An aspartate stood out on one helix of the target, a negative charge among phenylalanine and leucine side chains, with a strand running nearby. The target was a DNA-binding response regulator from the Terrabacteria group, possibly a single domain of it, and the binder was a nanobody. Every structure and effect on binding described here came from computation, not experiment.

Target sequence: MTATLNGEEIALTTREFSILDRLLSYPKQVFSRAQLMDEFWDSADAGNLRAVDVYITKLRQKLADCMDFDIVTVRGIGYKVVPR

Starting nanobody: QVQLVESGGGSVQAGGSLRLSCAASGTISNINAMGWFRQAPGKEREGVAALATFANLAYYADSVKGRFTVSLDNAKNTVYLQMNSLKPEDTALYYCAAGRRLFALLRNADGWDYWGQGTQVTVSA

A model of the two together, with the target as the first chain:
């Protein structure tokens, strides 16, 4: 399974891909860190919500050339994708 | 409420190219993904390629990586599949699909909401 952005291959880990897919499937819907942690991390990692922030940062870096949507932080609530 | 019409299928010799088109019409505001599936005789339908309708972000099955390119013309609401370096194993009925979910659903046809009638691609040795 291979993803491309603007025709160029991008390397996404399974977890990065799953988070991006969830956000893109529900544009403008806010997903909390707890929601994303519950779905995409093992219970052994429960309570380490900062891991979600690290993955969002990685996604933003890998999608830096994307001009078609933004991953938006909704302060105090979570993250969403907003189409441009 | 969404209609998908495929075109561009046909016969070609191995190594050749074809370009499939899928025009979408109707109530398309909730469609976030468009893509292509295929079904060869005696095989299960498999995902080929898909893209987000609001981004230049695409996803491909490993079997077509580097040979097929999916693209979208937003002005015409038309998704294309450019198929290069075709092999006899690519022979199949190719279906256009549309849905809300992106990449995870390419492996599971049940998650796609709308389907075209299919266009035949035949690649001879």
């Amino acid at each position: 399974m291979t993803a491309t952005l603007n025709g160029e291959e991008i390397a996404l880990t399974t977890r990065e891909f799953s988070i991006l897919d969830r956000l893109l499937s529900y544009p403008k819907q806010v997903f909390s860190r707890a929601q994303l942690m519950d779905e995409f991390w093992d219970s052994a990692d429960a309570g380490n919500l900062r891991a979600v922030d690290v993955y969002i940062t990685k996604l933003r870096q890998k999608l830096a050339d994307c001009m078609d949507f933004d991953i938006v932080t909704v302060r105090g609530i979570g993250y969403k994708v907003v189409p441009r | 409420q969404v209609q998908l019409v495929e075109s561009g299928g046909g016969s070609v010799q191995a190594g050749g190219s074809l370009r499939l088109s899928c025009a979408a019409s109707g109530t398309i505001s909730n469609i976030n993904a468009m893509g292509w599936f295929r079904q060869a005789p005696g095989k299960e339908r498999e995902g080929v390629a898909a893209l987000a309708t609001f981004a230049n972000l695409a996803y491909y099955a490993d079997s077509v990586k580097g040979r097929f390119t999916v693209s979208l013309d937003n002005a015409k609401n038309t998704v294309y599949l450019q198929m290069n370096s075709l092999k006899p194993e690519d022979t199949a009925l190719y279906y256009c699909a549309a849905g809300r979910r992106l990449f995870a659903l390419l492996r599971n046809a049940d998650g796609w909401d709308y389907w075209g009638q299919g266009t035949q691609v035949t690649v001879s040795a």

Numbering is sequential along each chain and follows no antibody scheme.

## Mutant 1: positions 55 and 57

In the binder's CDR2, alanine 55 went to tyrosine and leucine 57 to phenylalanine. Ala55 had rested against target Asp68 and Phe69, while Leu57 had grazed target Thr4, Ile10, Leu20 and Leu24. Adding these mutations was predicted to weaken binding. No reliable pose emerged, so crowding by the rings was only a guess.

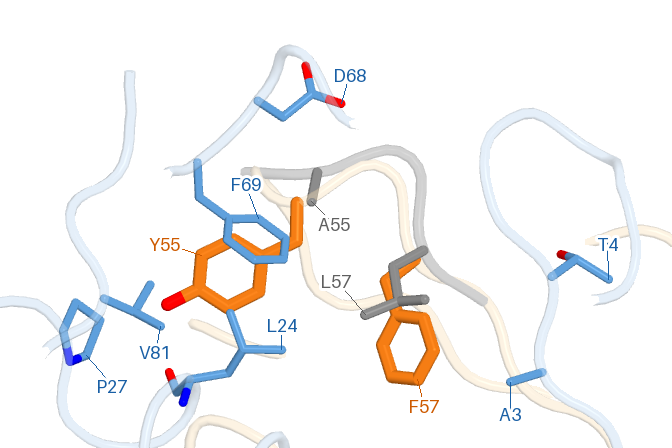
Alanine 55 to tyrosine and leucine 57 to phenylalanine, overlaid on the earlier pose, with old side chains gray, new ones orange and target residues, including Leu24, Asp68 and Phe69, blue. Each close-up shows one of several predicted models, with close polar atoms joined by dashes; a bond that most other predictions lack is treated as absent in the text.

## Mutant 2: positions 54, 58, 102 and 103

CDR2 changed phenylalanine 54 to tyrosine and alanine 58 to histidine; CDR3 changed leucine 102 to glycine and phenylalanine 103 to arginine. Phe54 had touched target Leu24 and Phe69, and Ala58 had paired backbones with target Thr4. Both CDR3 residues had made backbone hydrogen bonds to target Asp21, with Leu102 also touching Leu24. The computed verdict was stabilizing, and this became the best design so far.

Tyr54 hydrogen-bonded to the backbone of target Leu24 and packed against Leu24, Pro27 and Pro83. His58 and Arg103 kept the backbone bonds, Gly102 made one to target Ser25, and Leu57 reached target Leu5. The new hydroxyl plausibly helped, though no mutation was isolated.

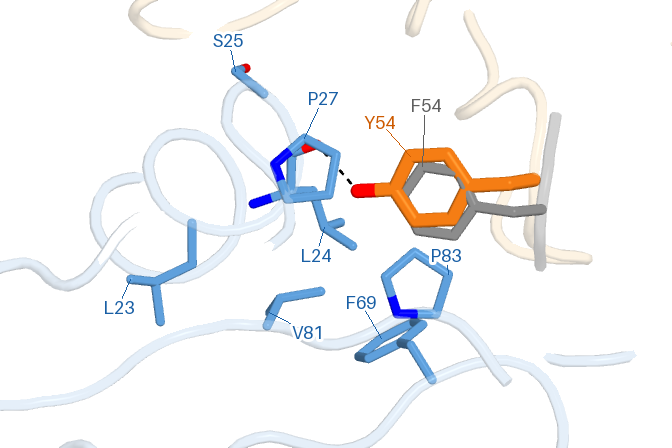
Phenylalanine 54 to tyrosine, with target Leu24, Pro27, Phe69 and Pro83.

## Mutant 3: positions 32 and 59

Asparagine 32 went to valine in CDR1, and tyrosine 59 to arginine in CDR2. Asn32 had bonded to the target's Ser25 backbone and touched its Pro27; Tyr59 had lain against target Ala3 and Phe17. Predicted affinity fell sharply. The complex could not be placed confidently; perhaps a charge suited that hydrophobic patch poorly.

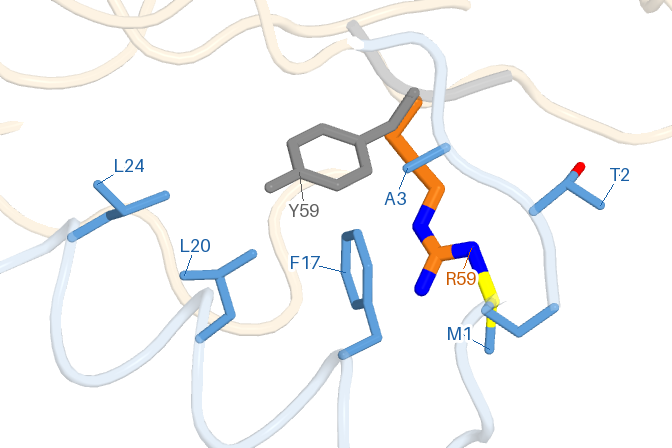
Tyrosine 59 to arginine, with target Met1, Ala3 and Phe17.

## Mutant 4: positions 54 and 59

Tyrosine 54 to arginine and tyrosine 59 to isoleucine replaced the rings at target Leu24 and Phe17, respectively. Modeling suggested much looser binding than for the best design so far. No dependable pose remained, possibly because both aromatic contacts went at once.

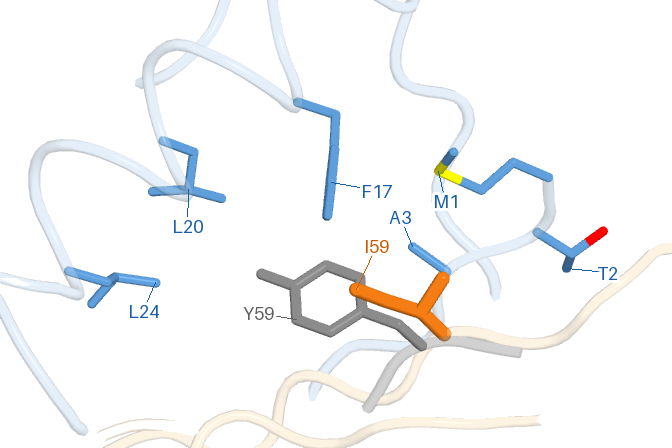
Tyrosine 59 to isoleucine, with target Met1, Ala3 and Phe17.

## Mutant 5: two arginines

Tyrosine 54, beside target Leu24 and the two prolines, and tyrosine 59, beside target Ala3 and Phe17, both went to arginine. This greatly lowered computed affinity. The pose was uncertain, but flexible cations were probably poor substitutes for rings on these nonpolar surfaces.

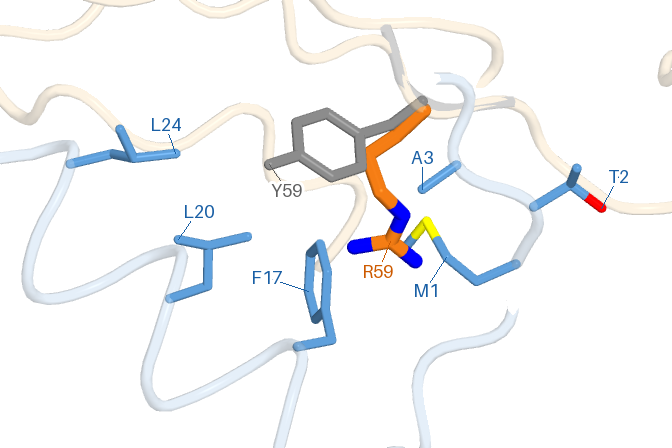
Tyrosine 59 to arginine, overlaid on the earlier pose near target Ala3 and Phe17.

## Mutant 6: positions 57, 100, 102 and 106

Leucine 57 went to methionine and, in CDR3, arginine 100 to serine, glycine 102 to alanine and leucine 106 to tyrosine. Their target partners had been, in order, Leu5 and Phe69, Ser25 and Tyr26 (faintly), Ser25, and Met1. Binding was expected to be far weaker. Without a trustworthy pose, the contacts offered no explanation.

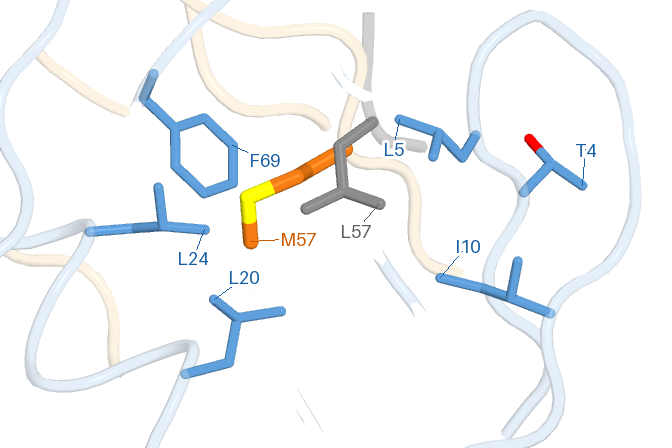
Leucine 57 to methionine, overlaid on the earlier pose near target Leu5, Leu20 and Phe69.

## Mutant 7: positions 57, 102, 105 and 107

Leucine 57 went to arginine, glycine 102 to tyrosine, leucine 105 to aspartate and arginine 107 to proline. Leu57 had touched target Leu5 and Phe69, Gly102 target Ser25, and Leu105 target Asp21; Arg107 had brushed target Met1 and Thr14. The prediction was strongly destabilizing. No pose was convincing, though a charge among hydrophobes and an acid beside Asp21 were both plausible liabilities.

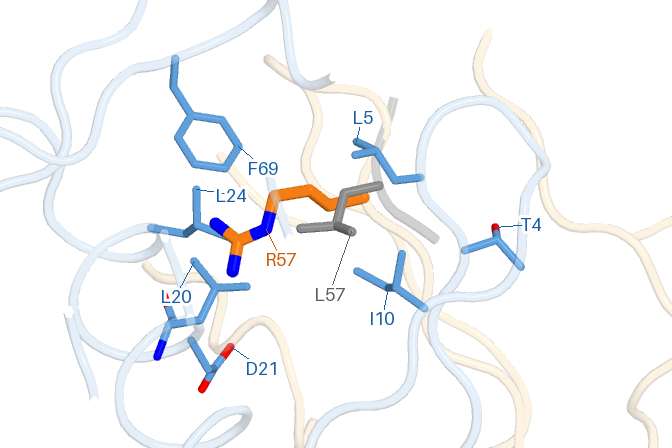
Leucine 57 to arginine, overlaid on the earlier pose near target Leu5, Ile10 and Phe69.

## Mutant 8: positions 55 and 104

Alanine 55, against target Asp68 and Phe69, went to asparagine, and alanine 104, backbone-bonded to target Asp21, went to arginine. Modeled affinity dropped steeply. The binder's placement was unresolved; either site may have preferred a small residue.

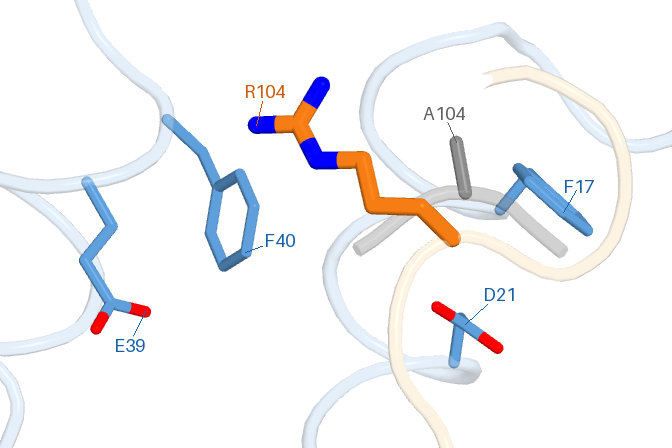
Alanine 104 to arginine, overlaid on the earlier pose near target Phe17 and Asp21.

## Mutant 9: positions 59 and 105

Tyrosine 59 went to histidine and leucine 105 to serine. The first had covered target Ala3 and Phe17, and the second had leaned on target Asp21. The calculation suggested much looser binding, leaving mutant 2 in place. It gave no firm pose, but both replacements offered less hydrophobic surface, a possible cause.

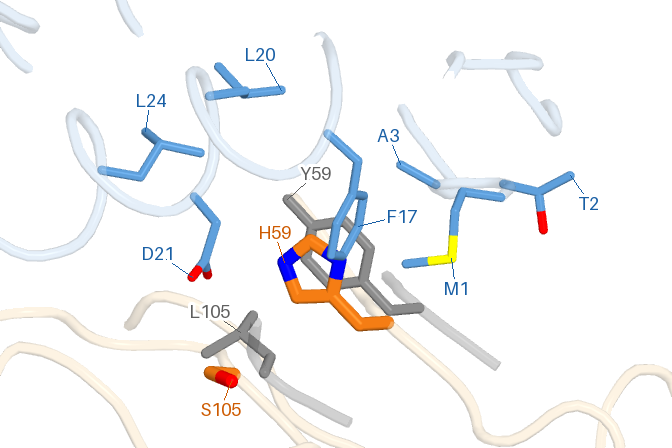
Tyrosine 59 to histidine and leucine 105 to serine, with target Ala3, Phe17 and Asp21.

## Mutant 10: positions 52 and 103

Alanine 52 in CDR2, which had no steady partner, went to valine. Arginine 103, backbone-bonded to target Asp21 and close to target Arg22, went to histidine. The pair greatly raised predicted affinity and was carried forward.

Val52 only grazed target Leu24, and His103 only brushed target Asp21 and Ser25, so new contacts hardly explained the gain. Relief of repulsion from Arg22 was a reasonable inference, although the valine could also have contributed.

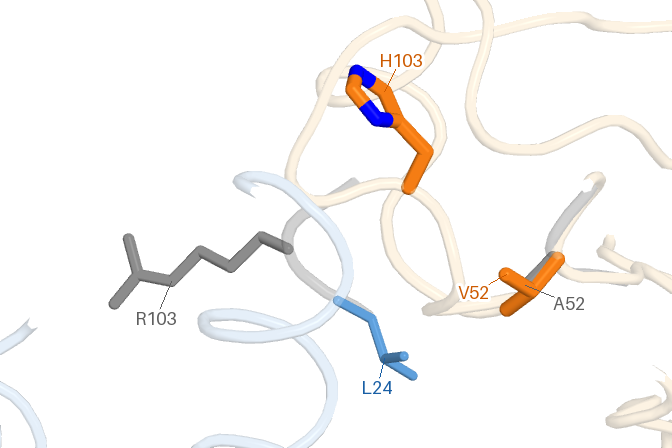
Arginine 103 to histidine and alanine 52 to valine near target Leu24, with the old binder overlaid on the new pose.

## Mutant 11: positions 102 and 106

Glycine 102, backbone-bonded to target Ser25, went to lysine, and leucine 106, against target Met1, to tryptophan. Binding was predicted to be weaker than for mutant 10. Trp106 reached target Phe17 as well as Met1, but Lys102 merely skimmed target Arg22 and Tyr26. Tyr59, Arg101 and Ala104 lost contacts with target Met1, Tyr26 and Asp21, respectively, suggesting that the loops had shifted.

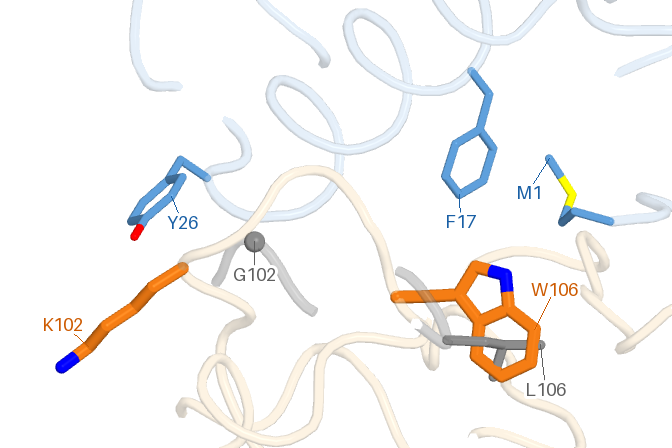
Leucine 106 to tryptophan and glycine 102 to lysine near target Met1, Phe17 and Tyr26, with the old binder overlaid on the new pose.

## Mutant 12: positions 54, 55, 56 and 105

Tyrosine 54 went to histidine, alanine 55 to tyrosine, asparagine 56 to aspartate and leucine 105 to valine. Tyr54 and Ala55 had held their places at target Leu24 and Phe69, Asn56 had hydrogen-bonded to target Asn6 and Asp68, and Leu105 had touched target Phe17. The computed effect was heavily destabilizing. No credible pose survived; bulk at 55 and an acid near target Asp68 were both suspects.

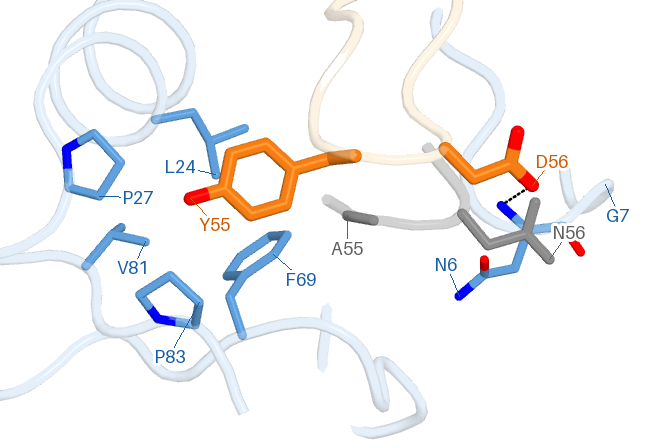
Asparagine 56 to aspartate and alanine 55 to tyrosine, with target Asn6, Leu24 and Phe69.

## Mutant 13: positions 104 and 105

Alanine 104 went to glycine and leucine 105 to methionine. Both had touched target Phe17, and Ala104 had made a backbone bond to target Asp21. Predicted affinity went up, making this the best design so far.

Gly104 kept that bond and Met105 stayed against target Phe17. His103 now packed against and hydrogen-bonded to target Tyr26, while Arg107 gained target Met1. The more flexible pair may have let CDR3 settle more closely.

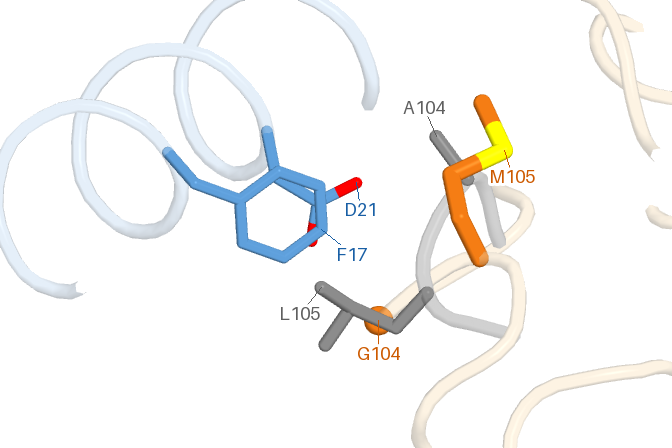
Alanine 104 to glycine and leucine 105 to methionine near target Phe17 and Asp21, with the old binder overlaid on the new pose.

## Mutant 14: positions 55 and 107

Alanine 55, against target Asp68 and Phe69, went to valine, and arginine 107, against target Met1 and Phe17, to aspartate. The modeled complex suggested far looser binding than for mutant 13. Val55 kept both partners, but Asp107 scarcely reached target Met1. Losing arginine's long packing surface probably mattered, though strain from the valine could not be excluded.

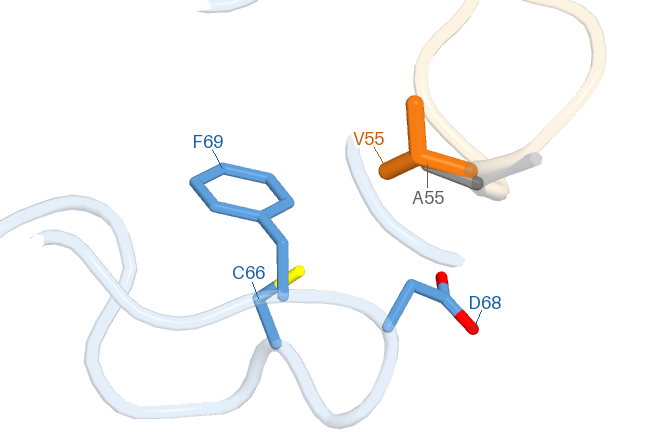
Alanine 55 to valine, with target Cys66, Asp68 and Phe69.

## Mutant 15: positions 56, 101, 104 and 105

Asparagine 56 went to glutamine, arginine 101 to valine, glycine 104 to lysine and methionine 105 to arginine. Their target partners had been, in order, Asn6 and Asp68, Ser25 and Tyr26, Asp21, and Phe17. Together they lowered computed affinity.

Gln56 lost the side-chain bond to target Asn6, and both Val101 and His103 let go of target Tyr26. Lys104 lay near target Arg22, and Arg105 found no steady partner. Repulsion and lost contacts likely combined.

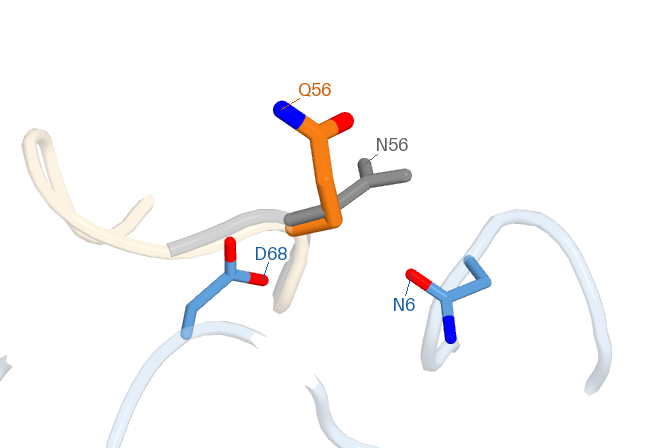
Asparagine 56 to glutamine, with target Asn6 and Asp68.

## Mutant 16: positions 104 and 107

Glycine 104, bonded to target Asp21, went to asparagine, and arginine 107, against target Met1 and Phe17, to glycine. These mutations were expected to weaken binding. Asn104 kept the backbone bond, but Gly107 had no lasting contact and His103 left target Tyr26, so thinner CDR3 packing seemed responsible.

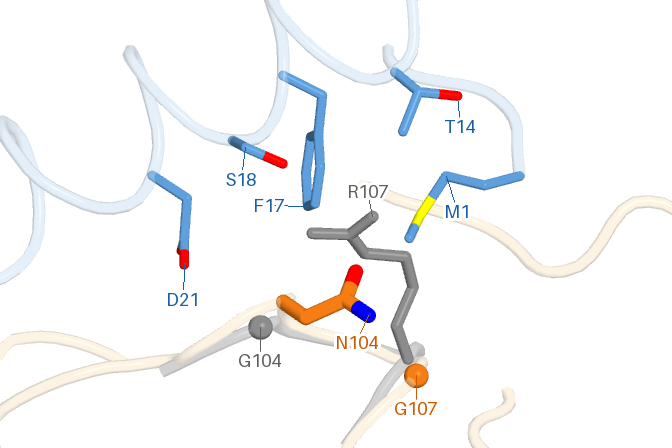
Glycine 104 to asparagine and arginine 107 to glycine, with target Met1, Phe17 and Asp21.

## Mutant 17: positions 30, 54, 104 and 105

Asparagine 30 went to serine, tyrosine 54 to phenylalanine, and glycine 104 and methionine 105 both to leucine. Asn30, in CDR1, had no steady partner; the others had engaged target Leu24 and Pro83, Asp21, and Phe17, respectively. The predicted verdict was strongly destabilizing.

Phe54 packed broadly but could not bond to the target's Leu24 backbone. Leu105 came off target Phe17, and Arg101 and His103 lost their bonds to target Tyr26. Either the missing hydroxyl or a displaced CDR3 could have accounted for it.

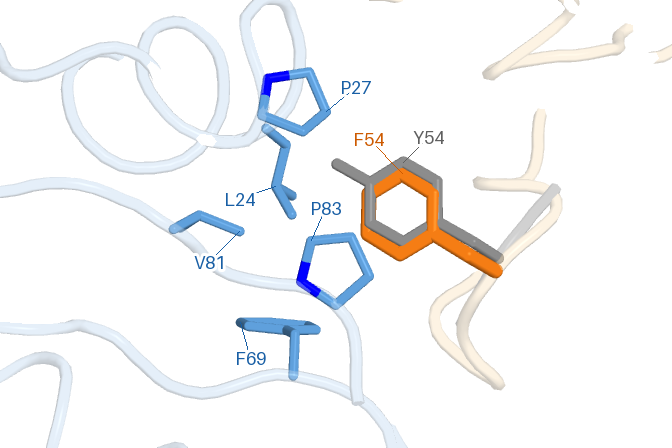
Tyrosine 54 to phenylalanine, with target Leu24, Pro27, Phe69 and Pro83.

## Mutant 18: positions 59 and 106

Tyrosine 59, against target Met1, Ala3 and Phe17, went to isoleucine, and leucine 106, against target Met1, to asparagine. Modeled affinity went down. Ile59 no longer reached target Ala3, Asn106 held nothing steadily, and His103 and Met105 lost target Tyr26 and Phe17. The original pair may have braced CDR3 against the target.

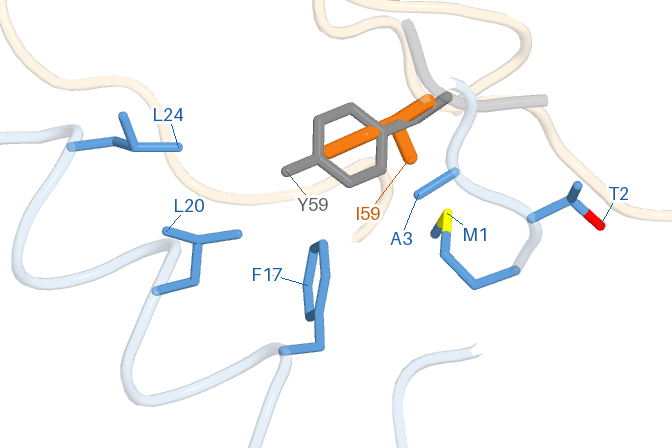
Tyrosine 59 to isoleucine, with target Met1, Ala3 and Phe17.

## What the predictions favored

Mutant 13 was the best overall, predicted to bind far better than the start. It had accumulated Val52, Tyr54, His58, Gly102, His103, Gly104 and Met105.

Final nanobody: QVQLVESGGGSVQAGGSLRLSCAASGTISNINAMGWFRQAPGKEREGVAALVTYANLHYYADSVKGRFTVSLDNAKNTVYLQMNSLKPEDTALYYCAAGRRGHGMLRNADGWDYWGQGTQVTVSA

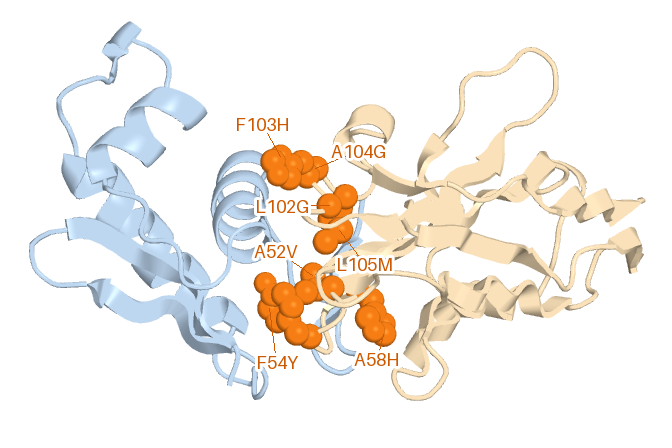
The final complex, with the target pale blue, the binder pale orange and side chains that differ from the start as orange spheres.

The predictions favored a binder that paired backbones with target Asn6, Thr4 and Thr2 through positions 56, 58 and 60, supported by framework Asp62 and a salt bridge from Lys65 to target Glu9. In CDR2 they preferred tyrosine at 54 for packing and a hydrogen bond, alanine at 55, asparagine at 56, leucine at 57 and tyrosine at 59. In CDR3 they preferred glycines at 102 and 104, Arg101 and His103 against target Tyr26, and long side chains with nonpolar surface at 105 to 107, covering target Met1 and Phe17.

Because mutations always came in groups, these preferences remained inferences. On that footing, the predictions argued against bulk at 55, charges on the hydrophobic patches, acids beside target Asp21 or Asp68, and added positive charge near target Arg22.